# Shaping a nanobody against a Pyrobaculum CBS-domain protein

The starting design is a nanobody of 114 residues, modelled with its three CDR loops and part of its framework against the target, a sequence from a Pyrobaculum signal-transduction protein with cAMP-binding and CBS domains.

Target: MKVKSLASTPAVTAPPETPIREIAAIMVRRRIGLVVLTRSEELVGVISERDIVRAVAQDIDMAKPAETIATRHVVTIDAEADIKEAVALFRRHNIRHLVVVNKGQIYGVLSIRDLVREKELLAGLEEYATVQADALWIVGD

Starting design: DVQLQESGGGLVQAGGSLRLSCAASGSNTRFQSRGWWRQAPGKEREFVARISNLGFTSLADSVKGRFTISIDSAENTLALQMNRLKPEDTAVYYCFANDQRFYWGQGTQVTVSS

Here is the predicted structure of the unmutated complex.
Amino acid sequence: MKVKSLASTPAVTAPPETPIREIAAIMVRRRIGLVVLTRSEELVGVISERDIVRAVAQDIDMAKPAETIATRHVVTIDAEADIKEAVALFRRHNIRHLVVVNKGQIYGVLSIRDLVREKELLAGLEEYATVQADALWIVGD
Amino acid sequence: DVQLQESGGGLVQAGGSLRLSCAASGSNTRFQSRGWWRQAPGKEREFVARISNLGFTSLADSVKGRFTISIDSAENTLALQMNRLKPEDTAVYYCFANDQRFYWGQGTQVTVSS
Repeated sequence: MKVKSLASTPAVTAPPETPIREIAAIMVRRRIGLVVLTRSEELVGVISERDIVRAVAQDIDMAKPAETIATRHVVTIDAEADIKEAVALFRRHNIRHLVVVNKGQIYGVLSIRDLVREKELLAGLEEYATVQADALWIVGD
Repeated sequence: DVQLQESGGGLVQAGGSLRLSCAASGSNTRFQSRGWWRQAPGKEREFVARISNLGFTSLADSVKGRFTISIDSAENTLALQMNRLKPEDTAVYYCFANDQRFYWGQGTQVTVSS
């Protein structure tokens, strides 16, 4: 099964100068946990719910640009990759989201939750439970 | 500032073989994945094959069993071995690399005659 079959598309994007508060509002409205920051269609970083929680704990002004708190070590995966590769990346990097790319463009986002909704990976069921358990204990970017 | 350079394209009769290579140069050649796309005249660009830095591979159904993708780790070069070529494999083949940024080569022509 290919990553593109499970990814949420299109990716929800925002300019890096977008206020942190507006990013949080987008997450609530769209019921998503990750927003991709782009400038001229170039990937600049990502903002996760974890990043926002950390910013609140650090007393950062929610009016500041999203780029000031963004995660810049973005893990990507090709839309044509097998889903087993996505599972390996979630575990290796201790993350819960992947930016999906296709034909050199941002295509979408794949989350661990997307994998839980898919049951065709019989060999991945134990990995699924293990990856989800690790994600609950290890707050990834 | 990564530059990708394809080589190995050309004219071959149906049933023949070709091996494409893609060399990467520039400041950072650590890629998360690399692969090949192709574009035939009048058609959209089509996925051919990819390989990840973890060793995972994916091939388009149209080339499975005929094409093999590999990386020479000593020289850090991407290769596509194309066997049992068909006229419908005629296209410009583009090397692709991904590392948060997307890099494309200039393309190399593969022509398969009957």

Each chain is numbered sequentially, with no antibody numbering scheme. CDR2 lies along the target helix carrying Lys84, Glu85, Ala88, Leu89 and Arg92. CDR1 and CDR3 meet at the target's Thr76, while CDR3 and the framework cover its Val101, Lys103 and Gly104.

Every structure and outcome here is computed, not measured. Each round makes replacements in the reference, the best design so far.

## 1. Position 98

The binder's Asn98, in CDR3, hydrogen-bonds to the target's Thr76. What does aspartate in its place do to binding?

Predicted binding strength falls sharply, and no reliable pose emerges. Aspartate cannot donate a hydrogen bond, and its charge is probably unwelcome near the target's Asp78.

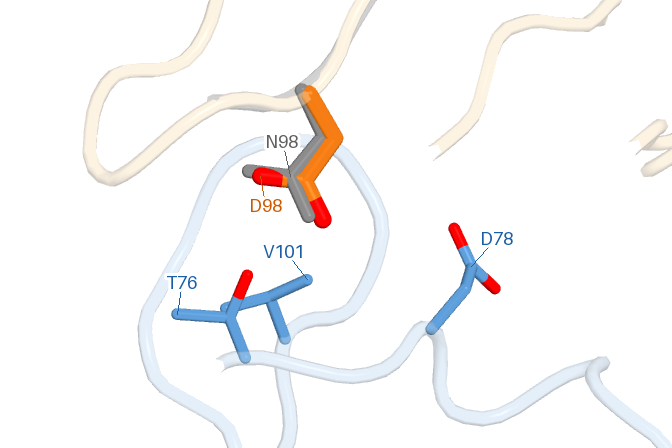
Aspartate in place of Asn98, overlaid on the earlier pose near Thr76, Asp78 and Val101, with the old side chain gray, the new one orange and target residues blue. Only one of the repeated predictions is pictured each time, with dashes for its possible hydrogen bonds; the discussion ignores those that don't recur across predictions.

## 2. Position 56

The binder's Phe56, in CDR2, rests against the target's Lys84, Glu85 and Ala88. Would passing over tyrosine in its place mean missing a better binder?

Yes, it is predicted to bind better and becomes the reference. The ring keeps the same partners, and its hydroxyl may suit their charged surroundings. Elsewhere, the binder's Arg50 gains a salt bridge to Asp78 and Phe102 reaches Lys103, while Asn98 and Gln100 lose some contacts.

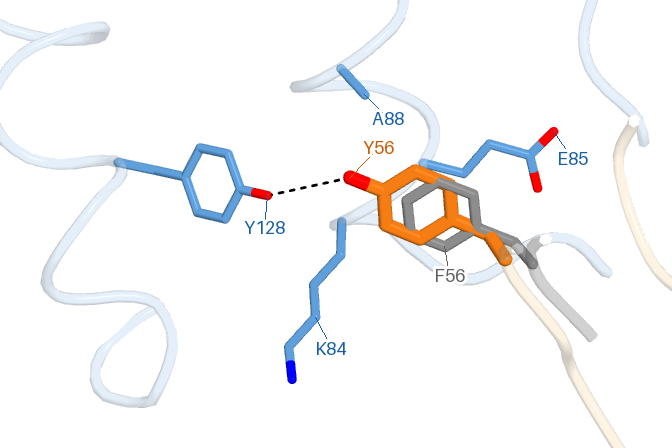
Tyrosine in place of Phe56, beside the target's Lys84, Glu85 and Ala88.

## 3. Position 56

The binder's Tyr56 lies on those same three helix residues. Is a variant with arginine in its place worse than the reference?

Yes, it is predicted to be far worse, with no dependable pose. Although arginine could pair with the target's Glu85, it likely covers the helix less well than a ring and brings positive charge near Lys84.

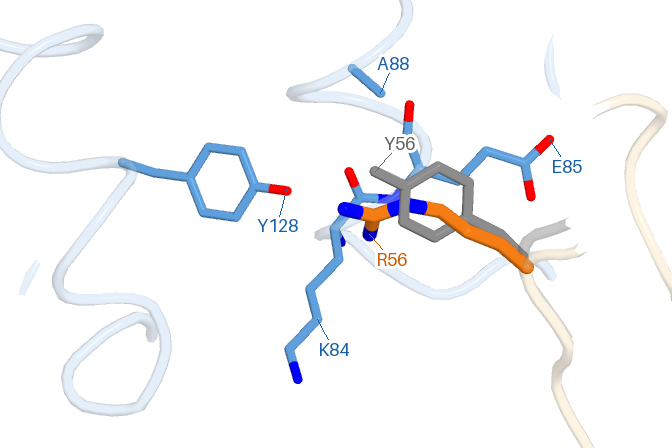
Arginine in place of Tyr56, overlaid on the earlier pose near the target's Lys84, Glu85 and Ala88.

## 4. Positions 54 and 56

In CDR2, Leu54 leans on the target's Arg92, and Tyr56 on Lys84, Glu85 and Ala88. Are aspartate in place of Leu54 and lysine in place of Tyr56 together a help, a hindrance or neither?

They are a large predicted hindrance, and the model finds no convincing pose. Charge pairing seems a poor substitute for packing here, though neither replacement can be blamed individually.

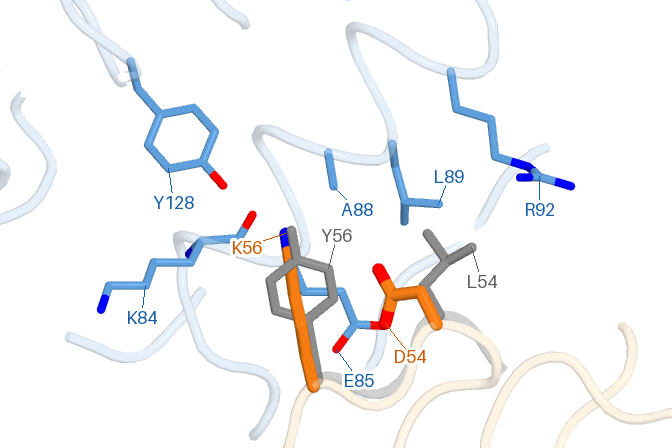
Aspartate in place of Leu54 and lysine in place of Tyr56, overlaid on the earlier pose near the target's Lys84, Glu85 and Arg92.

## 5. Positions 53 and 101

The binder's Asn53, in CDR2, has no steady target contact, and its Arg101, in CDR3, only grazes the target's Glu42. How do serine in place of Asn53 and lysine in place of Arg101 alter recognition?

Predicted recognition improves greatly, and both are carried forward. Serine still has no partner, and lysine still only brushes Glu42. New hydrogen bonds join the binder's Gln32 to the Val74 backbone, Ser33 to Asp78, and the Arg45 backbone to Lys103, while Tyr56 leaves Lys84 and Phe102 leaves Lys103. The loops may settle differently, but the credit cannot be divided.

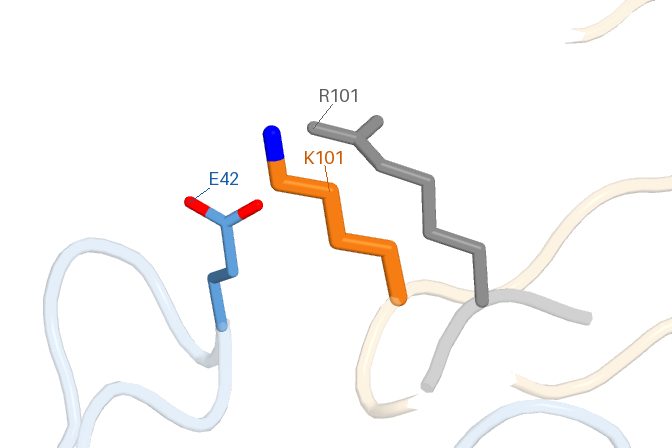
Lysine in place of Arg101, beside the target's Glu42.

## 6. Position 54

The binder's Leu54 now touches the target's Leu89 and Arg92. Does phenylalanine in its place make the association less stable?

Yes, the association is expected to be less stable. The ring keeps both partners, but the binder's Gln100 loses a hydrogen bond to the Leu43 backbone. A rigid, bulkier group may nudge the binder out of position.

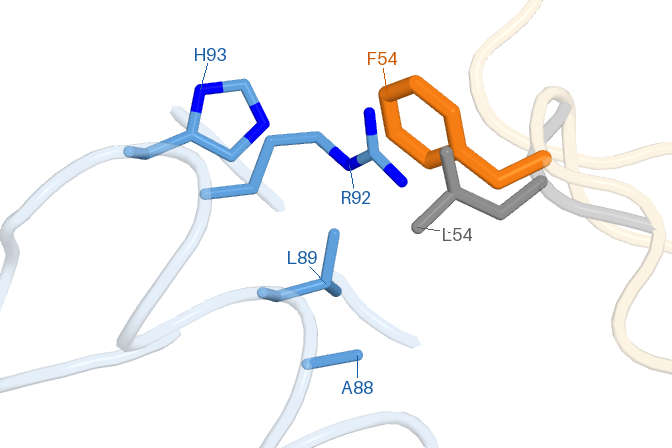
Phenylalanine in place of Leu54, beside the target's Leu89 and Arg92.

## 7. Position 99

The binder's Asp99, in CDR3, makes no lasting contact with the target. What is the impact of asparagine in its place?

Predicted binding strength increases, and this variant becomes the reference. Asparagine has no steady partner either, so contacts do not explain the gain. Removing a negative charge may help near a rather acidic surface.

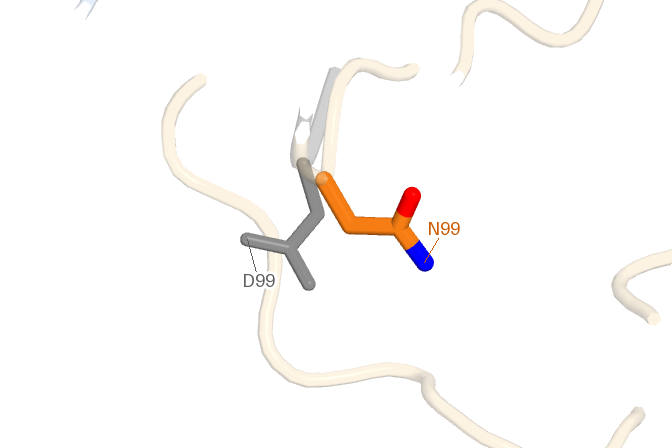
Asparagine in place of Asp99, with no target residue close enough to draw.

## 8. Position 32

The binder's Gln32, in CDR1, hydrogen-bonds to the backbone of the target's Val74 and Thr76, and to the Thr76 side chain. Would skipping asparagine in its place mean missing a better binder?

No, predicted binding declines steeply. Asparagine hardly reaches Thr76, probably because it is one carbon shorter. The binder's Asn98 switches from Thr76 to Asp78, Ser52 loses Glu85, and Leu54 loses Leu89.

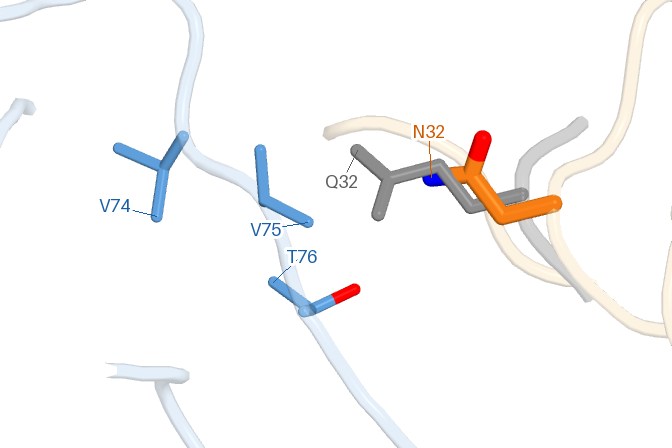
Asparagine in place of Gln32, beside the target's Val74, Val75 and Thr76.

## 9. Position 102

The binder's Phe102, in CDR3, sits against the target's Val101, Gly104 and Gln105. Does tyrosine in its place bind worse than the reference?

Yes, far worse in the prediction. The ring loses Gln105, and the binder's Ser52, Phe96 and Gln100 each give up a contact. This site probably has little room for a hydroxyl.

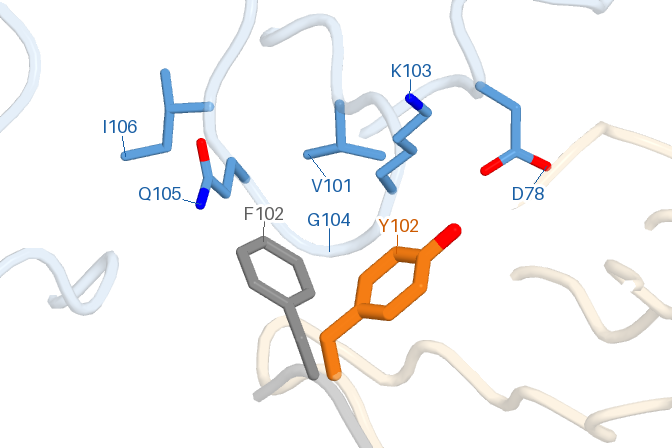
Tyrosine in place of Phe102, beside the target's Val101, Gly104 and Gln105.

## 10. Position 56

The binder's Tyr56 now covers the target's Glu85 and Ala88. Does leucine in its place help, hinder or do neither?

It greatly hinders predicted binding, leaving no trustworthy pose. Hydrophobicity alone seems insufficient without a broad, flat ring.

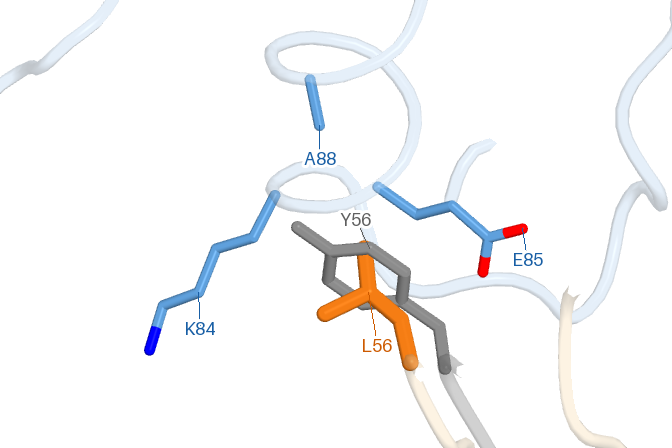
Leucine in place of Tyr56, beside the target's Lys84, Glu85 and Ala88.

## 11. Positions 56 and 58

Along with Tyr56 on Glu85 and Ala88, CDR2 offers Ser58, which hydrogen-bonds to the backbone of the target's Glu80. How do leucine in place of Tyr56 and glycine in place of Ser58 change recognition?

Modelled recognition worsens greatly. Leucine touches only Glu85, glycine has no steady partner, and the binder's Arg45 and Ser52 lose hydrogen bonds. Leucine alone already fared badly, so glycine's own cost is unclear.

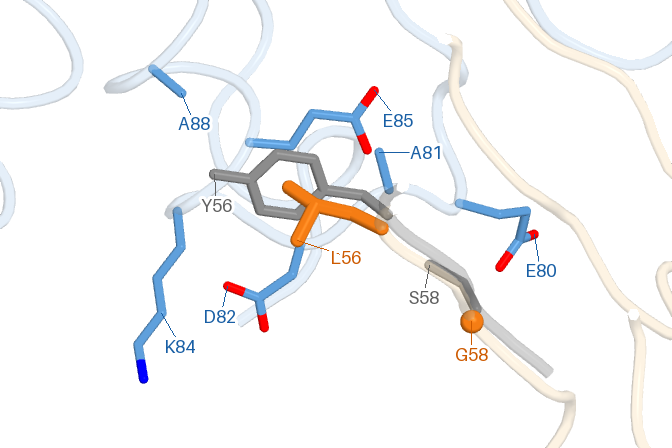
Leucine in place of Tyr56 and glycine in place of Ser58, near the target's Glu80, Glu85 and Ala88.

## 12. Position 56

The reference retains Tyr56 against the target's Glu85 and Ala88. Does asparagine in its place destabilize the complex?

Yes, the complex is predicted to be much less stable. Asparagine reaches only Glu85, while the binder's Ser52 loses Glu85 and Leu54 loses Leu89. The ring probably helps seat its CDR2 neighbours too.

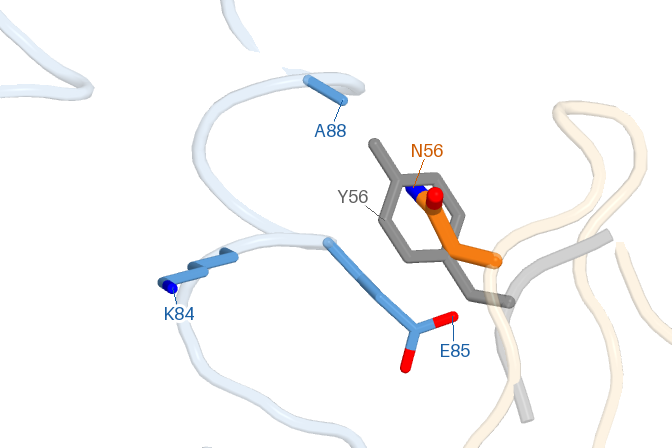
Asparagine in place of Tyr56, beside the target's Lys84, Glu85 and Ala88.

## 13. Position 54

The binder's Leu54 nestles against the target's Leu89 and Arg92. What effect does methionine in its place have?

Predicted binding strength is about the same, so leucine stays. Methionine keeps both contacts, and its flexible chain presumably adapts where phenylalanine's ring does not.

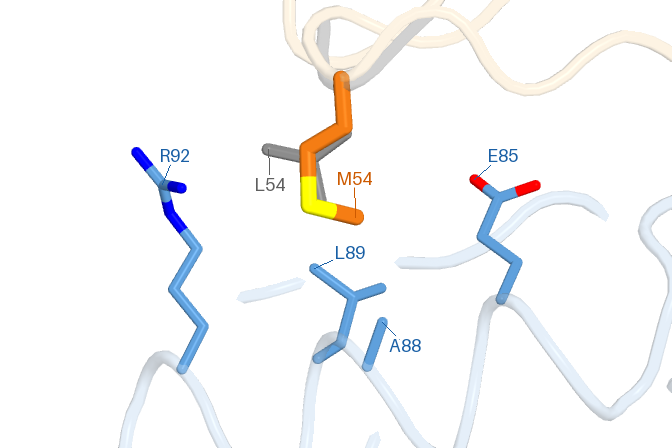
Methionine in place of Leu54, beside the target's Leu89 and Arg92.

## 14. Position 96

The binder's Phe96, in CDR3, lies over the target's Gly104. Would leaving out aspartate in its place forgo a better binder?

No, computed binding drops heavily. Aspartate makes no steady contact, and the binder's Phe102 loses Gln105, although Tyr56 regains Lys84. Glycine leaves its backbone exposed, a surface that a ring likely covers better than a short, charged group.

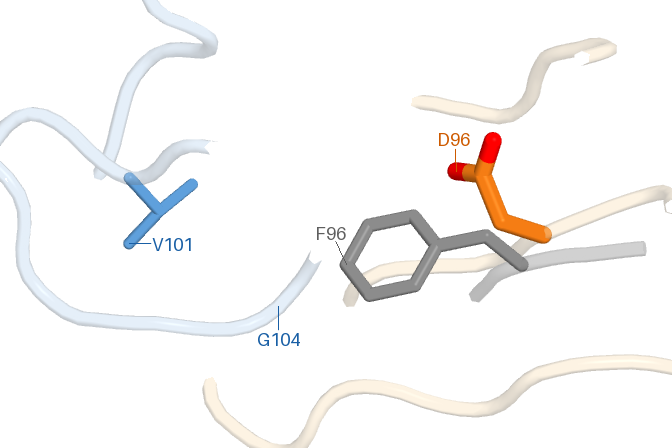
Aspartate in place of Phe96, near the target's Val101 and Gly104.

## 15. Positions 54 and 96

The binder's Leu54 contacts the target's Leu89 and Arg92, and Phe96 contacts Gly104. Is a variant with phenylalanine in place of Leu54 and aspartate in place of Phe96 worse than the reference?

Yes, it is predicted to be far worse. Phe54 adds Ala88 and other CDR2 residues gain packing, but Asp96 has no partner. The binder's Gln32 and Ser33 each lose a hydrogen bond, and Arg50 loses its salt bridge to Glu85. Both replacements were unfavorable alone, and the extra packing apparently does not compensate.

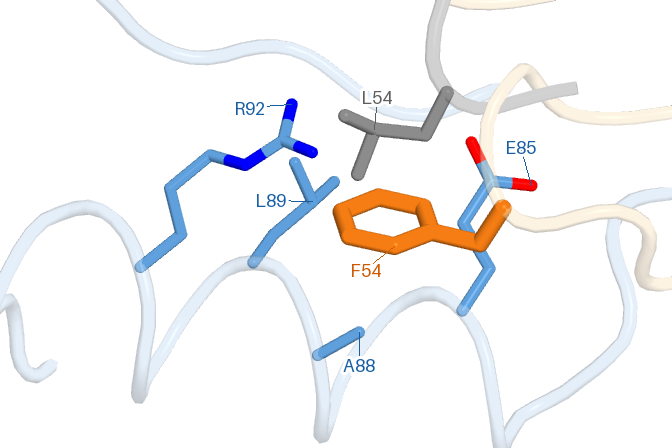
Phenylalanine in place of Leu54, beside the target's Ala88, Leu89 and Arg92.

## What this target wants

The best design is the reference from round 7, carrying Ser53, Tyr56, Asn99 and Lys101. It is predicted to bind far better than the start, with a confidently modelled interface.

Final design: DVQLQESGGGLVQAGGSLRLSCAASGSNTRFQSRGWWRQAPGKEREFVARISSLGYTSLADSVKGRFTISIDSAENTLALQMNRLKPEDTAVYYCFANNQKFYWGQGTQVTVSS

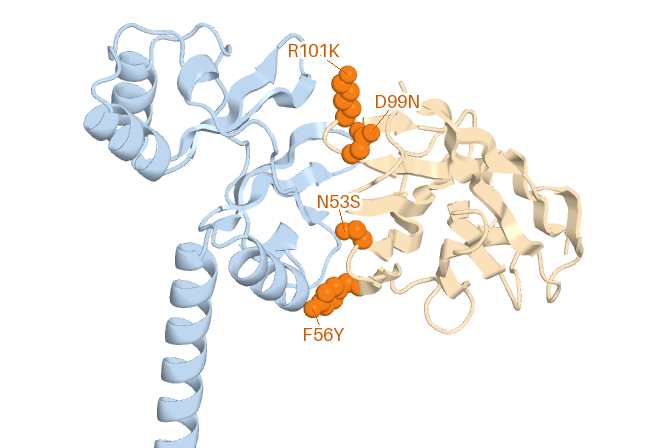
The final complex, with the target pale blue, the binder pale orange and the side chains that differ from the start as orange spheres.

Along the target helix, the predictions favor an aromatic ring at binder position 56, preferably tyrosine, and leucine or methionine at 54. Around the target's Gly104, they favor phenylalanine at both 96 and 102. At Thr76, they favor the reach of Gln32 and the neutral amide of Asn98. Away from steady contacts, they prefer asparagine at 99, and Ser53 and Lys101 as a pair.

The final model also has salt bridges from the binder's Arg50 to Asp78 and Glu85, Lys101 to Glu42, and Glu44 to Lys103. Ser33, Ser52, Ser58 and Gln100 add hydrogen bonds, though none of these contacts is tested in isolation.

The predictions argue against aspartate at 96 or 98, a shorter side chain at 32, phenylalanine at 54, a hydroxyl on the ring at 102, and giving up the ring at 56.